# Refining a minibinder against an MXAN-0049 immunity domain

The surface covered by this binder is made mostly of loops, with a short helical stretch where a phenylalanine sits among charged side chains. One loop presents proline, leucine and methionine, and another offers a tyrosine and a leucine. The target is a bacterial Immunity MXAN-0049 protein domain-containing protein, and its partner is a 63-residue minibinder.

Target sequence: MTSYVYIESTCEGDAARFGNLQNYDNRFELREGIPLSGKIPSDAAYRMRDDFPDNILLHESLYNLDRQLVINERVRAFLDAEGVKRVEYLPVKVLNHKGREIGERYFIINMLPLVACVDLEQTRYEENPLDPSSFMEVSNLTVIEEMIPADFLLFRMDRVQSAVLIHRKLAEKLKSAGFRGFNIAELSEFDAA

Starting binder sequence: MKVIEIGPNEDITILPDIDLSFFENDEDLGIDAEIGRIKGTDTPYVSVKKNGRRTFYILEKDD

A model of the two together, with the target as the first chain:
Amino acid sequence: MTSYVYIESTCEGDAARFGNLQNYDNRFELREGIPLSGKIPSDAAYRMRDDFPDNILLHESLYNLDRQLVINERVRAFLDAEGVKRVEYLPVKVLNHKGREIGERYFIINMLPLVACVDLEQTRYEENPLDPSSFMEVSNLTVIEEMIPADFLLFRMDRVQSAVLIHRKLAEKLKSAGFRGFNIAELSEFDAA
Amino acid sequence: MKVIEIGPNEDITILPDIDLSFFENDEDLGIDAEIGRIKGTDTPYVSVKKNGRRTFYILEKDD
């Protein structure tokens, strides 16, 4: 049994659906495991998608087309209380369908550094011809747990930057807290195009 | 900005500046899109997979 599972944003029912981050041309930096605190444009924003006009419910974690973890203050406080390190909480505007800022604060979770733990022998992948530091077509995701420092409870993988991993014990506590908008699943279910 | 499209058989097409919303994920249309940068540069790209076919879009600034 692996000590790590993957976590992603998701939505269901009436939950609001968000597009890509607006007003941040270099938003690819959010997957690179680099310091970004204080560097995100103040007008960077996630806006509710117009093609889902009835989806207006705000969950604790917001589904977005960047597939970033975007969470409110309650989730941030929970992660802090559980001792999660190696993260930056980047303030971001959240806009409704009319472009008006909603009254609750949300943050993108920026995780750094990337953790080099992919098992290259067991993981199926293809190399990205534009960026050899990144894999694509990833399936059967497998990690070498000895390569993961013990104090990394929530982190982004080197090479498989679409994969955010969470320690199993933290994941169980997060599920018990009842926050909406997260999908947590075994690494064998991870699939990256 | 010019957009360089690299198709599945490495066919290269130069496109006019296009709407960045084109590069969004769309679960209903089966479109997977990821943004990155070309290694060692500040040049962004988008990798788009649709119907089992991958296309790269390089977002190159005009000289």

Each mutant is built from, and compared with, the parent sequence, meaning the best design so far. All structures and outcomes here come from computational prediction, and none has been measured in an experiment.

## The helical patch and the loop at its edge

D28→E/I35→L is predicted to be tolerated, with no clear change, so the starting design remains the parent sequence. Binder position 28 lies in a loop and makes no lasting contact with either acidic side chain. On the binder's third strand, L35 rests against target R27 and F28 just as isoleucine does, which suggests that this patch accepts either branching pattern.

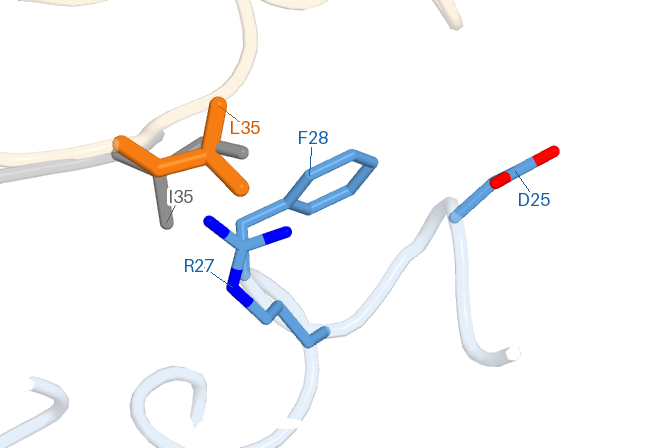
Binder I35→L beside target D25, R27 and F28, with the old side chain in gray, the new one in orange and target residues in blue. Each close-up shows one of several predicted models, with close polar atoms joined by dashes; the text goes by what most predictions agree on, which may be fewer bonds.

With E24→N/N25→S, predicted affinity is essentially unchanged, and neither mutation is kept. In this binder loop, N24 preserves the contact that glutamate makes with target L65. S25 gives up the asparagine's hydrogen bond to the L65 backbone and only grazes that residue, so the bond appears dispensable.

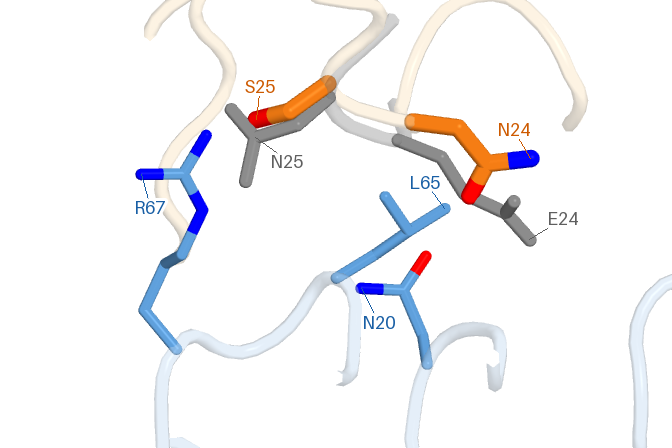
Binder E24→N/N25→S near target N20, L65 and R67.

I35→L/G36→N is computed to be unfavorable and is set aside. Binder L35 still meets target R27 and F28, and N36, like glycine, only brushes F28. The differences lie elsewhere: binder K39 gains contact with target S133 but loses its backbone hydrogen bond to target L130, while binder E24 and D32 part from target L65 and A193, respectively. Because L35 is tolerated in the first mutant, N36 is the likelier cause, perhaps by shifting how the binder sits.

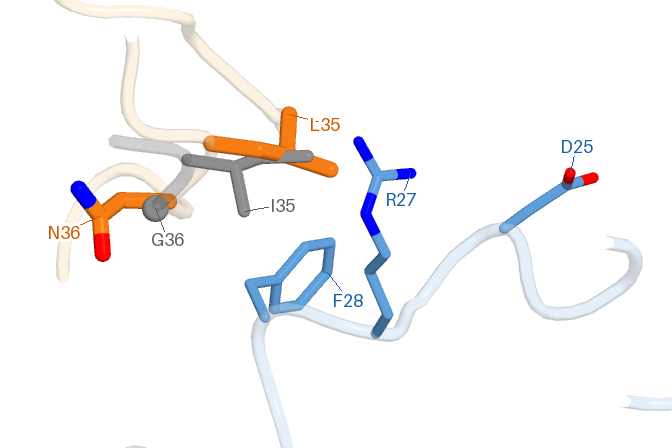
Binder I35→L/G36→N with target D25, R27 and F28.

## The charged contacts of the strands

D19→K/N25→S/G36→M/K49→L is predicted to be severely damaging. The model cannot place this mutant reliably on the target, so only the parent's contacts offer clues. There, binder D19 has no lasting contact, G36 has little, and N25 makes an apparently dispensable bond. Binder K49, on the fourth strand, forms a salt bridge with target E137 that leucine cannot make. That loss is plausible as a cause, but it is not isolated.

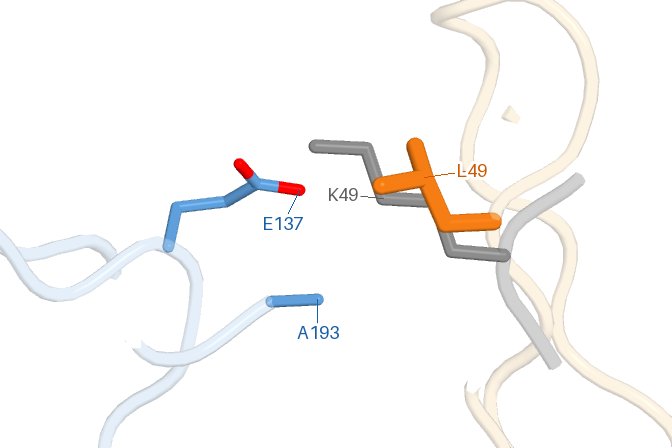
Binder K49→L laid onto the parent's pose, beside target E137 and A193.

Predicted affinity decreases sharply with N25→I/E27→K/P44→Y/R54→M, and no dependable complex emerges. In the parent, R54 on the binder's fifth strand lies against target M136, pairs with target E137 and hydrogen-bonds to the backbone of target A193. Methionine could imitate only the nonpolar contact. The mutant also reverses the charge of binder E27, which hydrogen-bonds to target Y63, and enlarges binder P44, which touches target F28. Any of these changes may contribute.

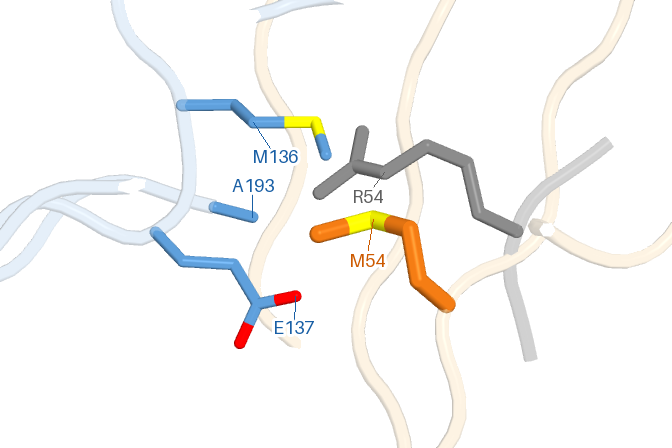
Binder R54→M near target M136, E137 and A193.

N25→S/I35→L is computed to be neutral, leaving the parent sequence in place. Binder S25 trades the hydrogen bond to the backbone of target L65 for simple contact with that residue, and binder L35 again lies against target R27 and F28. Both sites seem to accept a conservative replacement.

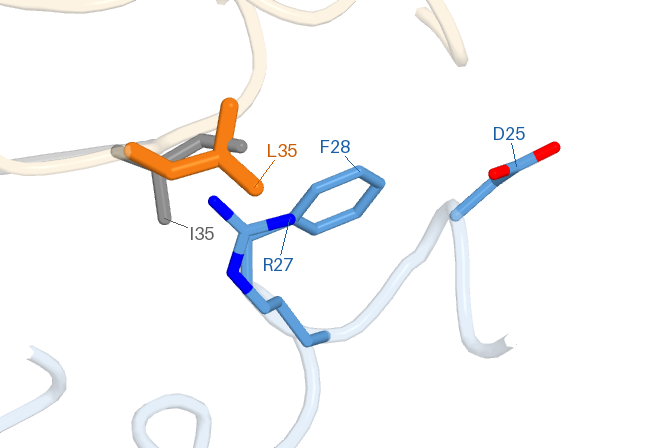
Binder I35→L alongside target D25, R27 and F28.

E34→R/I35→V/R37→M/K49→L is expected to hurt binding greatly. The parent matches the target helix charge for charge: binder E34 pairs with target R31, and binder R37 with target E29 and E32. The mutant reverses the first charge, removes the second, shortens binder I35 beside target F28 and deprives target E137 of its lysine partner. Its placement is uncertain, but lost charge complementarity is a reasonable inference.

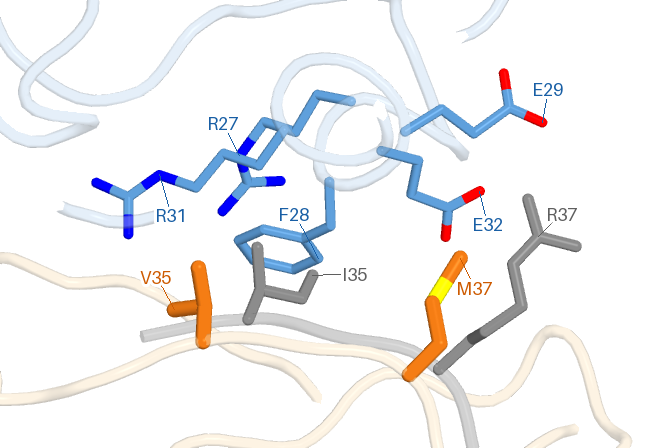
Binder I35→V/R37→M with target R27, F28, E29, R31 and E32.

## The periphery and the binder's glycines

E10→G/N25→S is predicted to boost binding and becomes the parent sequence. Binder position 10, on the second strand, has no persistent target contact before or after. Binder S25 loses the hydrogen bond to target L65, binder E24 withdraws from that leucine, and binder E27 settles against target Y63. The neutral results of earlier S25 mutants hint at a role for G10, although the contacts do not clearly explain the gain.

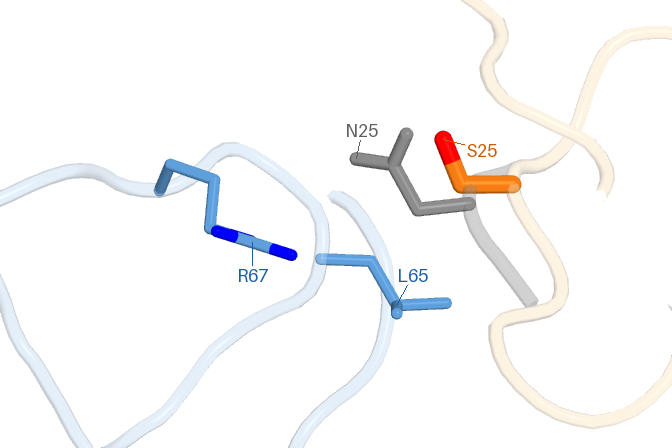
Binder N25→S beside target L65 and R67.

G36→N/K49→L is computed to be strongly unfavorable, and its bound arrangement is unresolved. Leucine again removes the charge that pairs with target E137, while asparagine replaces a glycine lying at the edge of target F28. Each mutation has already appeared in a poorer mutant, so either or both could be responsible.

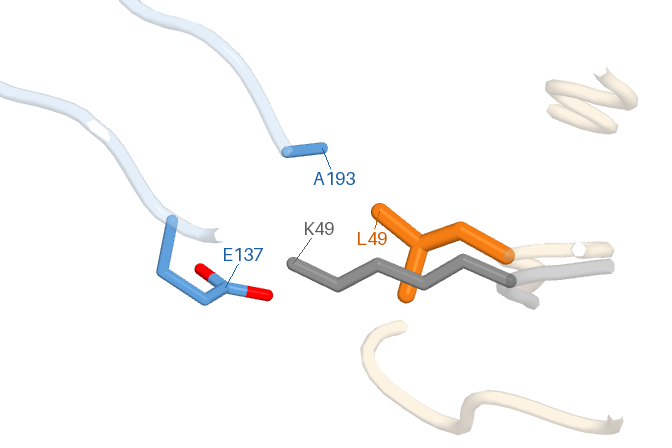
Binder K49→L with target E137 and A193.

For G36→R/G40→N, predicted affinity decreases steeply. In the parent, binder G36 only skims target F28, and G40, in a binder loop, makes no regular contact. Glycine can adopt backbone angles that other residues find costly, so a change in local shape is possible. Without a trustworthy model of the complex, however, the contacts leave this result unexplained.

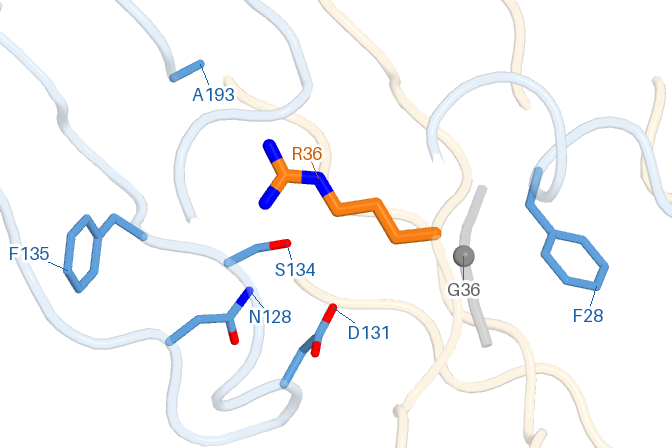
Binder G36→R among target F28, N128, D131, S134, F135 and A193.

## The target loops around Y63 and L130

E27→Y/D28→M/K39→R/Y45→I is predicted to diminish binding greatly, with no reliable docked structure. In the parent, binder E27 both touches and hydrogen-bonds to target Y63, while binder D28 has no stable partner. Binder K39 contacts target L130 and D131, and binder Y45 hydrogen-bonds to target N128 while leaning on L130. Isoleucine cannot supply that hydrogen bond, and tyrosine at binder position 27 replaces a carboxylate with a bulky ring, so separate parts of the interface may suffer together.

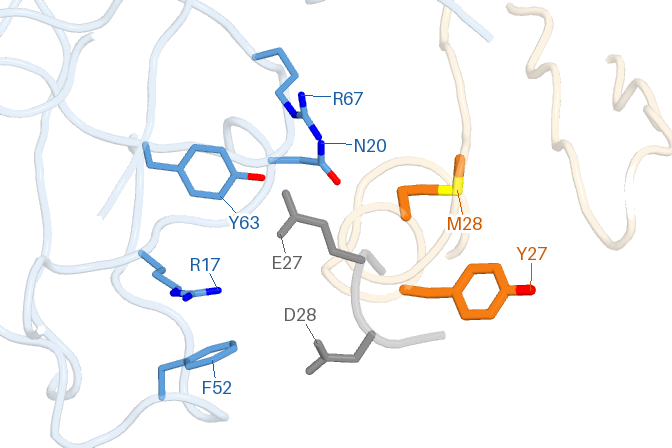
Binder E27→Y/D28→M laid onto the parent's pose, with target R17, N20, F52, Y63 and R67.

E27→Y/G36→L/R54→Y/I58→M is predicted to be highly damaging. Besides changing the partner of target Y63, it removes the arginine that pairs with target E137, adds bulk near target F28 and alters the side chain resting on target L130. The new contacts cannot be read with confidence. Losing the charges of binder E27 and R54 is one possible explanation.

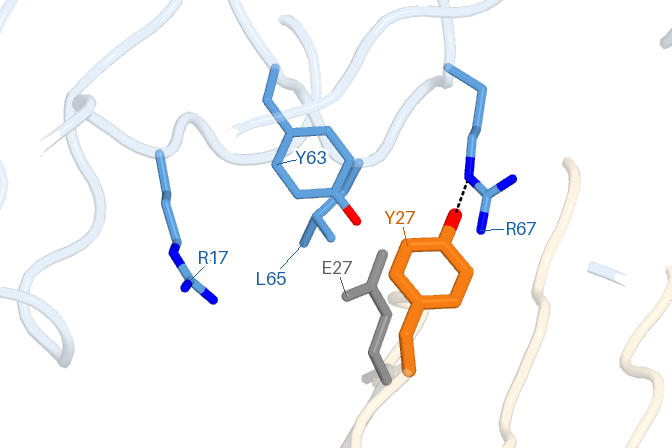
Binder E27→Y near target R17, Y63, L65 and R67.

G36→I/I58→M is expected to hurt substantially, and the model finds no convincing placement. Both new side chains are nonpolar and replace residues near nonpolar target groups, F28 for binder position 36 and L130 for position 58. Matching hydrophobic character is apparently not enough. Shape may matter, though the two effects cannot be separated.

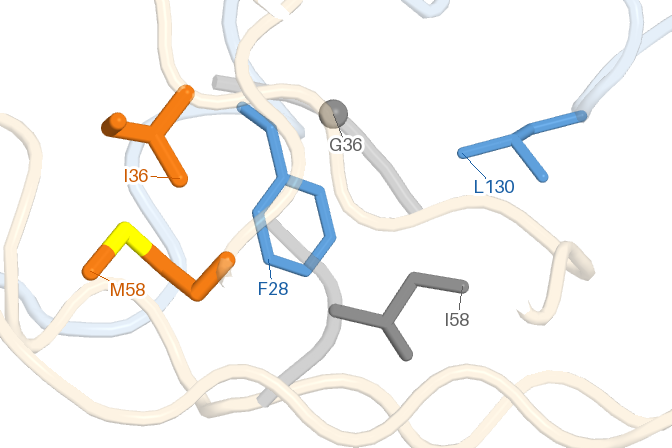
Binder G36→I/I58→M laid onto the parent's pose, beside target F28 and L130.

E24→D/I38→F is computed to be very unfavorable. Both binder loop residues make only glancing contact in the parent, E24 with target N20 and I38 with target L130. A rigid aromatic ring might crowd the loop near L130, but the mutant's position is too uncertain to confirm this, and the old contacts do not account for so large a loss.

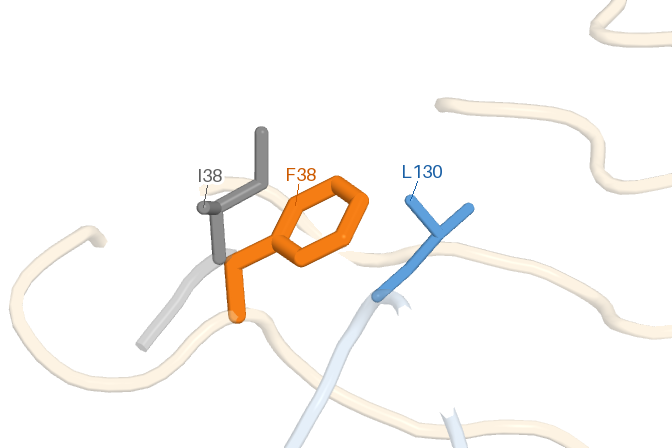
Binder I38→F next to target L130.

## Around target F28 and R49

Predicted affinity increases with G36→K/P44→I, and both mutations enter the parent sequence. Where glycine hardly reaches target F28, binder K36 extends to hydrogen-bond with target S134. Binder I44 keeps proline's contact with F28, and isoleucine generally suits a strand better. Either change could supply the gain. Elsewhere, binder E24 meets target N20, and binder K39 exchanges its backbone bond to target L130 for contact with target S133. Binder D28 also comes near the like-charged target D51, a possible cost.

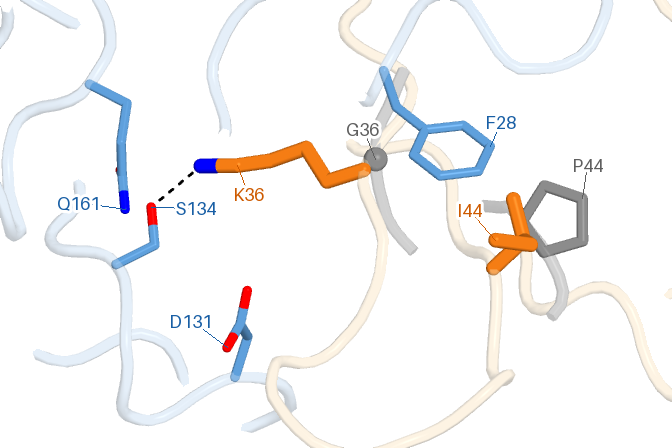
Binder G36→K/P44→I with target F28, D131, S134 and Q161.

E27→D/R37→A is predicted to diminish binding severely and is not retained. The shorter binder D27 keeps the salt bridge to target R49 and the hydrogen bond to target Y63, but loses a bridge to target R17 and leans on target L65 instead of Y63. Binder A37 still touches target F28, yet cannot pair with target E29 and E32. Since the F28 contact survives, the missing charge pairs are the likely cause, with the share of each mutation unknown.

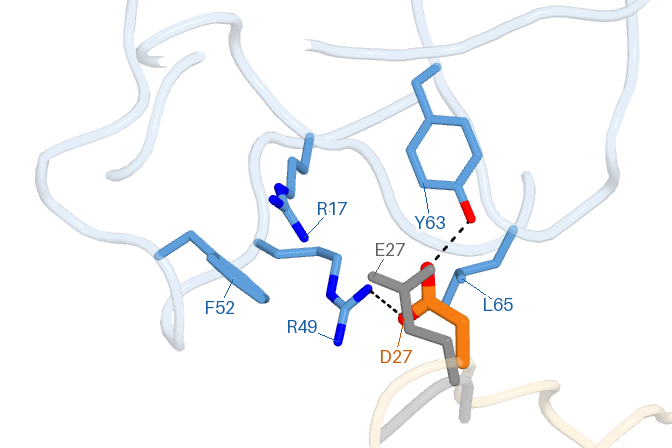
Binder E27→D among target R17, R49, F52, Y63 and L65.

D28→E/I35→L/I44→V/I58→V is predicted to be advantageous, and all four mutations are kept. Binder E28 loses aspartate's salt bridge to target R49 but also escapes the nearby negative charge of target D51, and now just brushes target F52. Binder L35 and V44 maintain contact with target F28. The smaller binder V58 retreats from target L130 as binder I6 comes against it, and binder R37 keeps its salt bridge to target E32 while fitting against it less closely. Relieved repulsion and modest repacking may both help, but no single mutation can be credited.

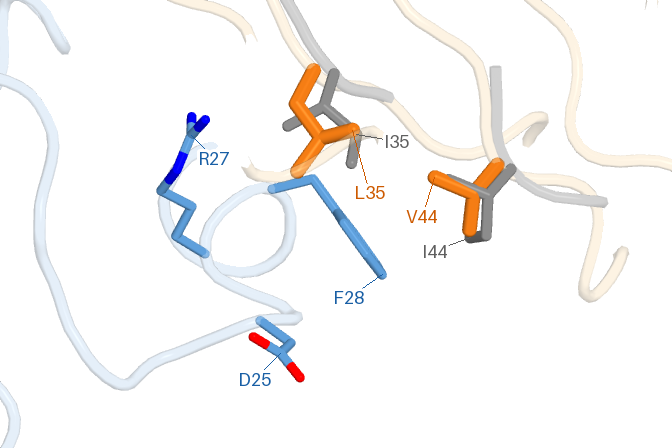
Binder I35→L/I44→V beside target D25, R27 and F28.

## The interface as a whole

This last mutant is the best design overall, with predicted binding far better than that of the start. It carries E10→G/N25→S/D28→E/I35→L/G36→K/P44→V/I58→V.

Final binder sequence: MKVIEIGPNGDITILPDIDLSFFESDEELGIDAELKRIKGTDTVYVSVKKNGRRTFYVLEKDD

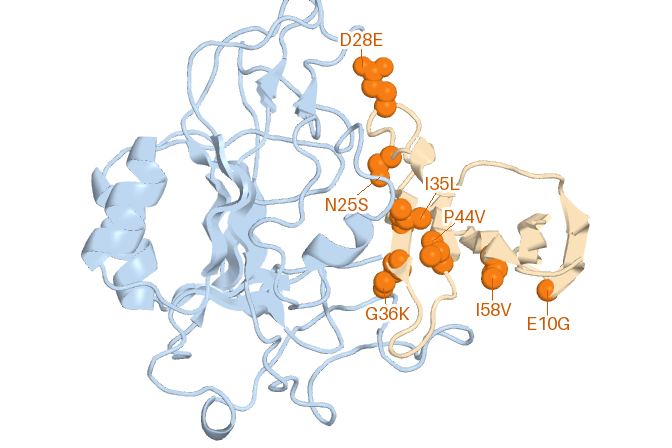
The final complex, with the target in pale blue, the binder in pale orange and side chains that differ from the start as orange spheres.

The predictions favor a binder that covers the target's nonpolar patches and matches the charges around them. At target F28, that means moderate aliphatic side chains: leucine or isoleucine at binder position 35, and valine or isoleucine at 44. Beside them, acidic binder E34 faces target R31, and basic binder R37 faces target E29 and E32.

Along the target loop from N128 to E137, the favored design keeps binder F56 as an aromatic cover, Y45 as a hydrogen-bonding ring, and K49 and R54 as positive partners for target E137. Lysine at binder position 36 reaches target S134, and valine at 58 is accepted near target L130, each introduced alongside other mutations. At binder position 27, the predictions favor keeping glutamate, which engages target R49 and Y63. Binder positions 25 and 28 allow conservative changes.

The predictions argue against removing or reversing the paired charges at binder positions 27, 34, 37, 49 and 54. They also disfavor the combinations containing phenylalanine at 38, isoleucine at 45, methionine at 58, or asparagine, methionine, arginine, leucine or isoleucine at 36. Because every mutant carries several mutations, these cautions apply most firmly to the combinations modelled.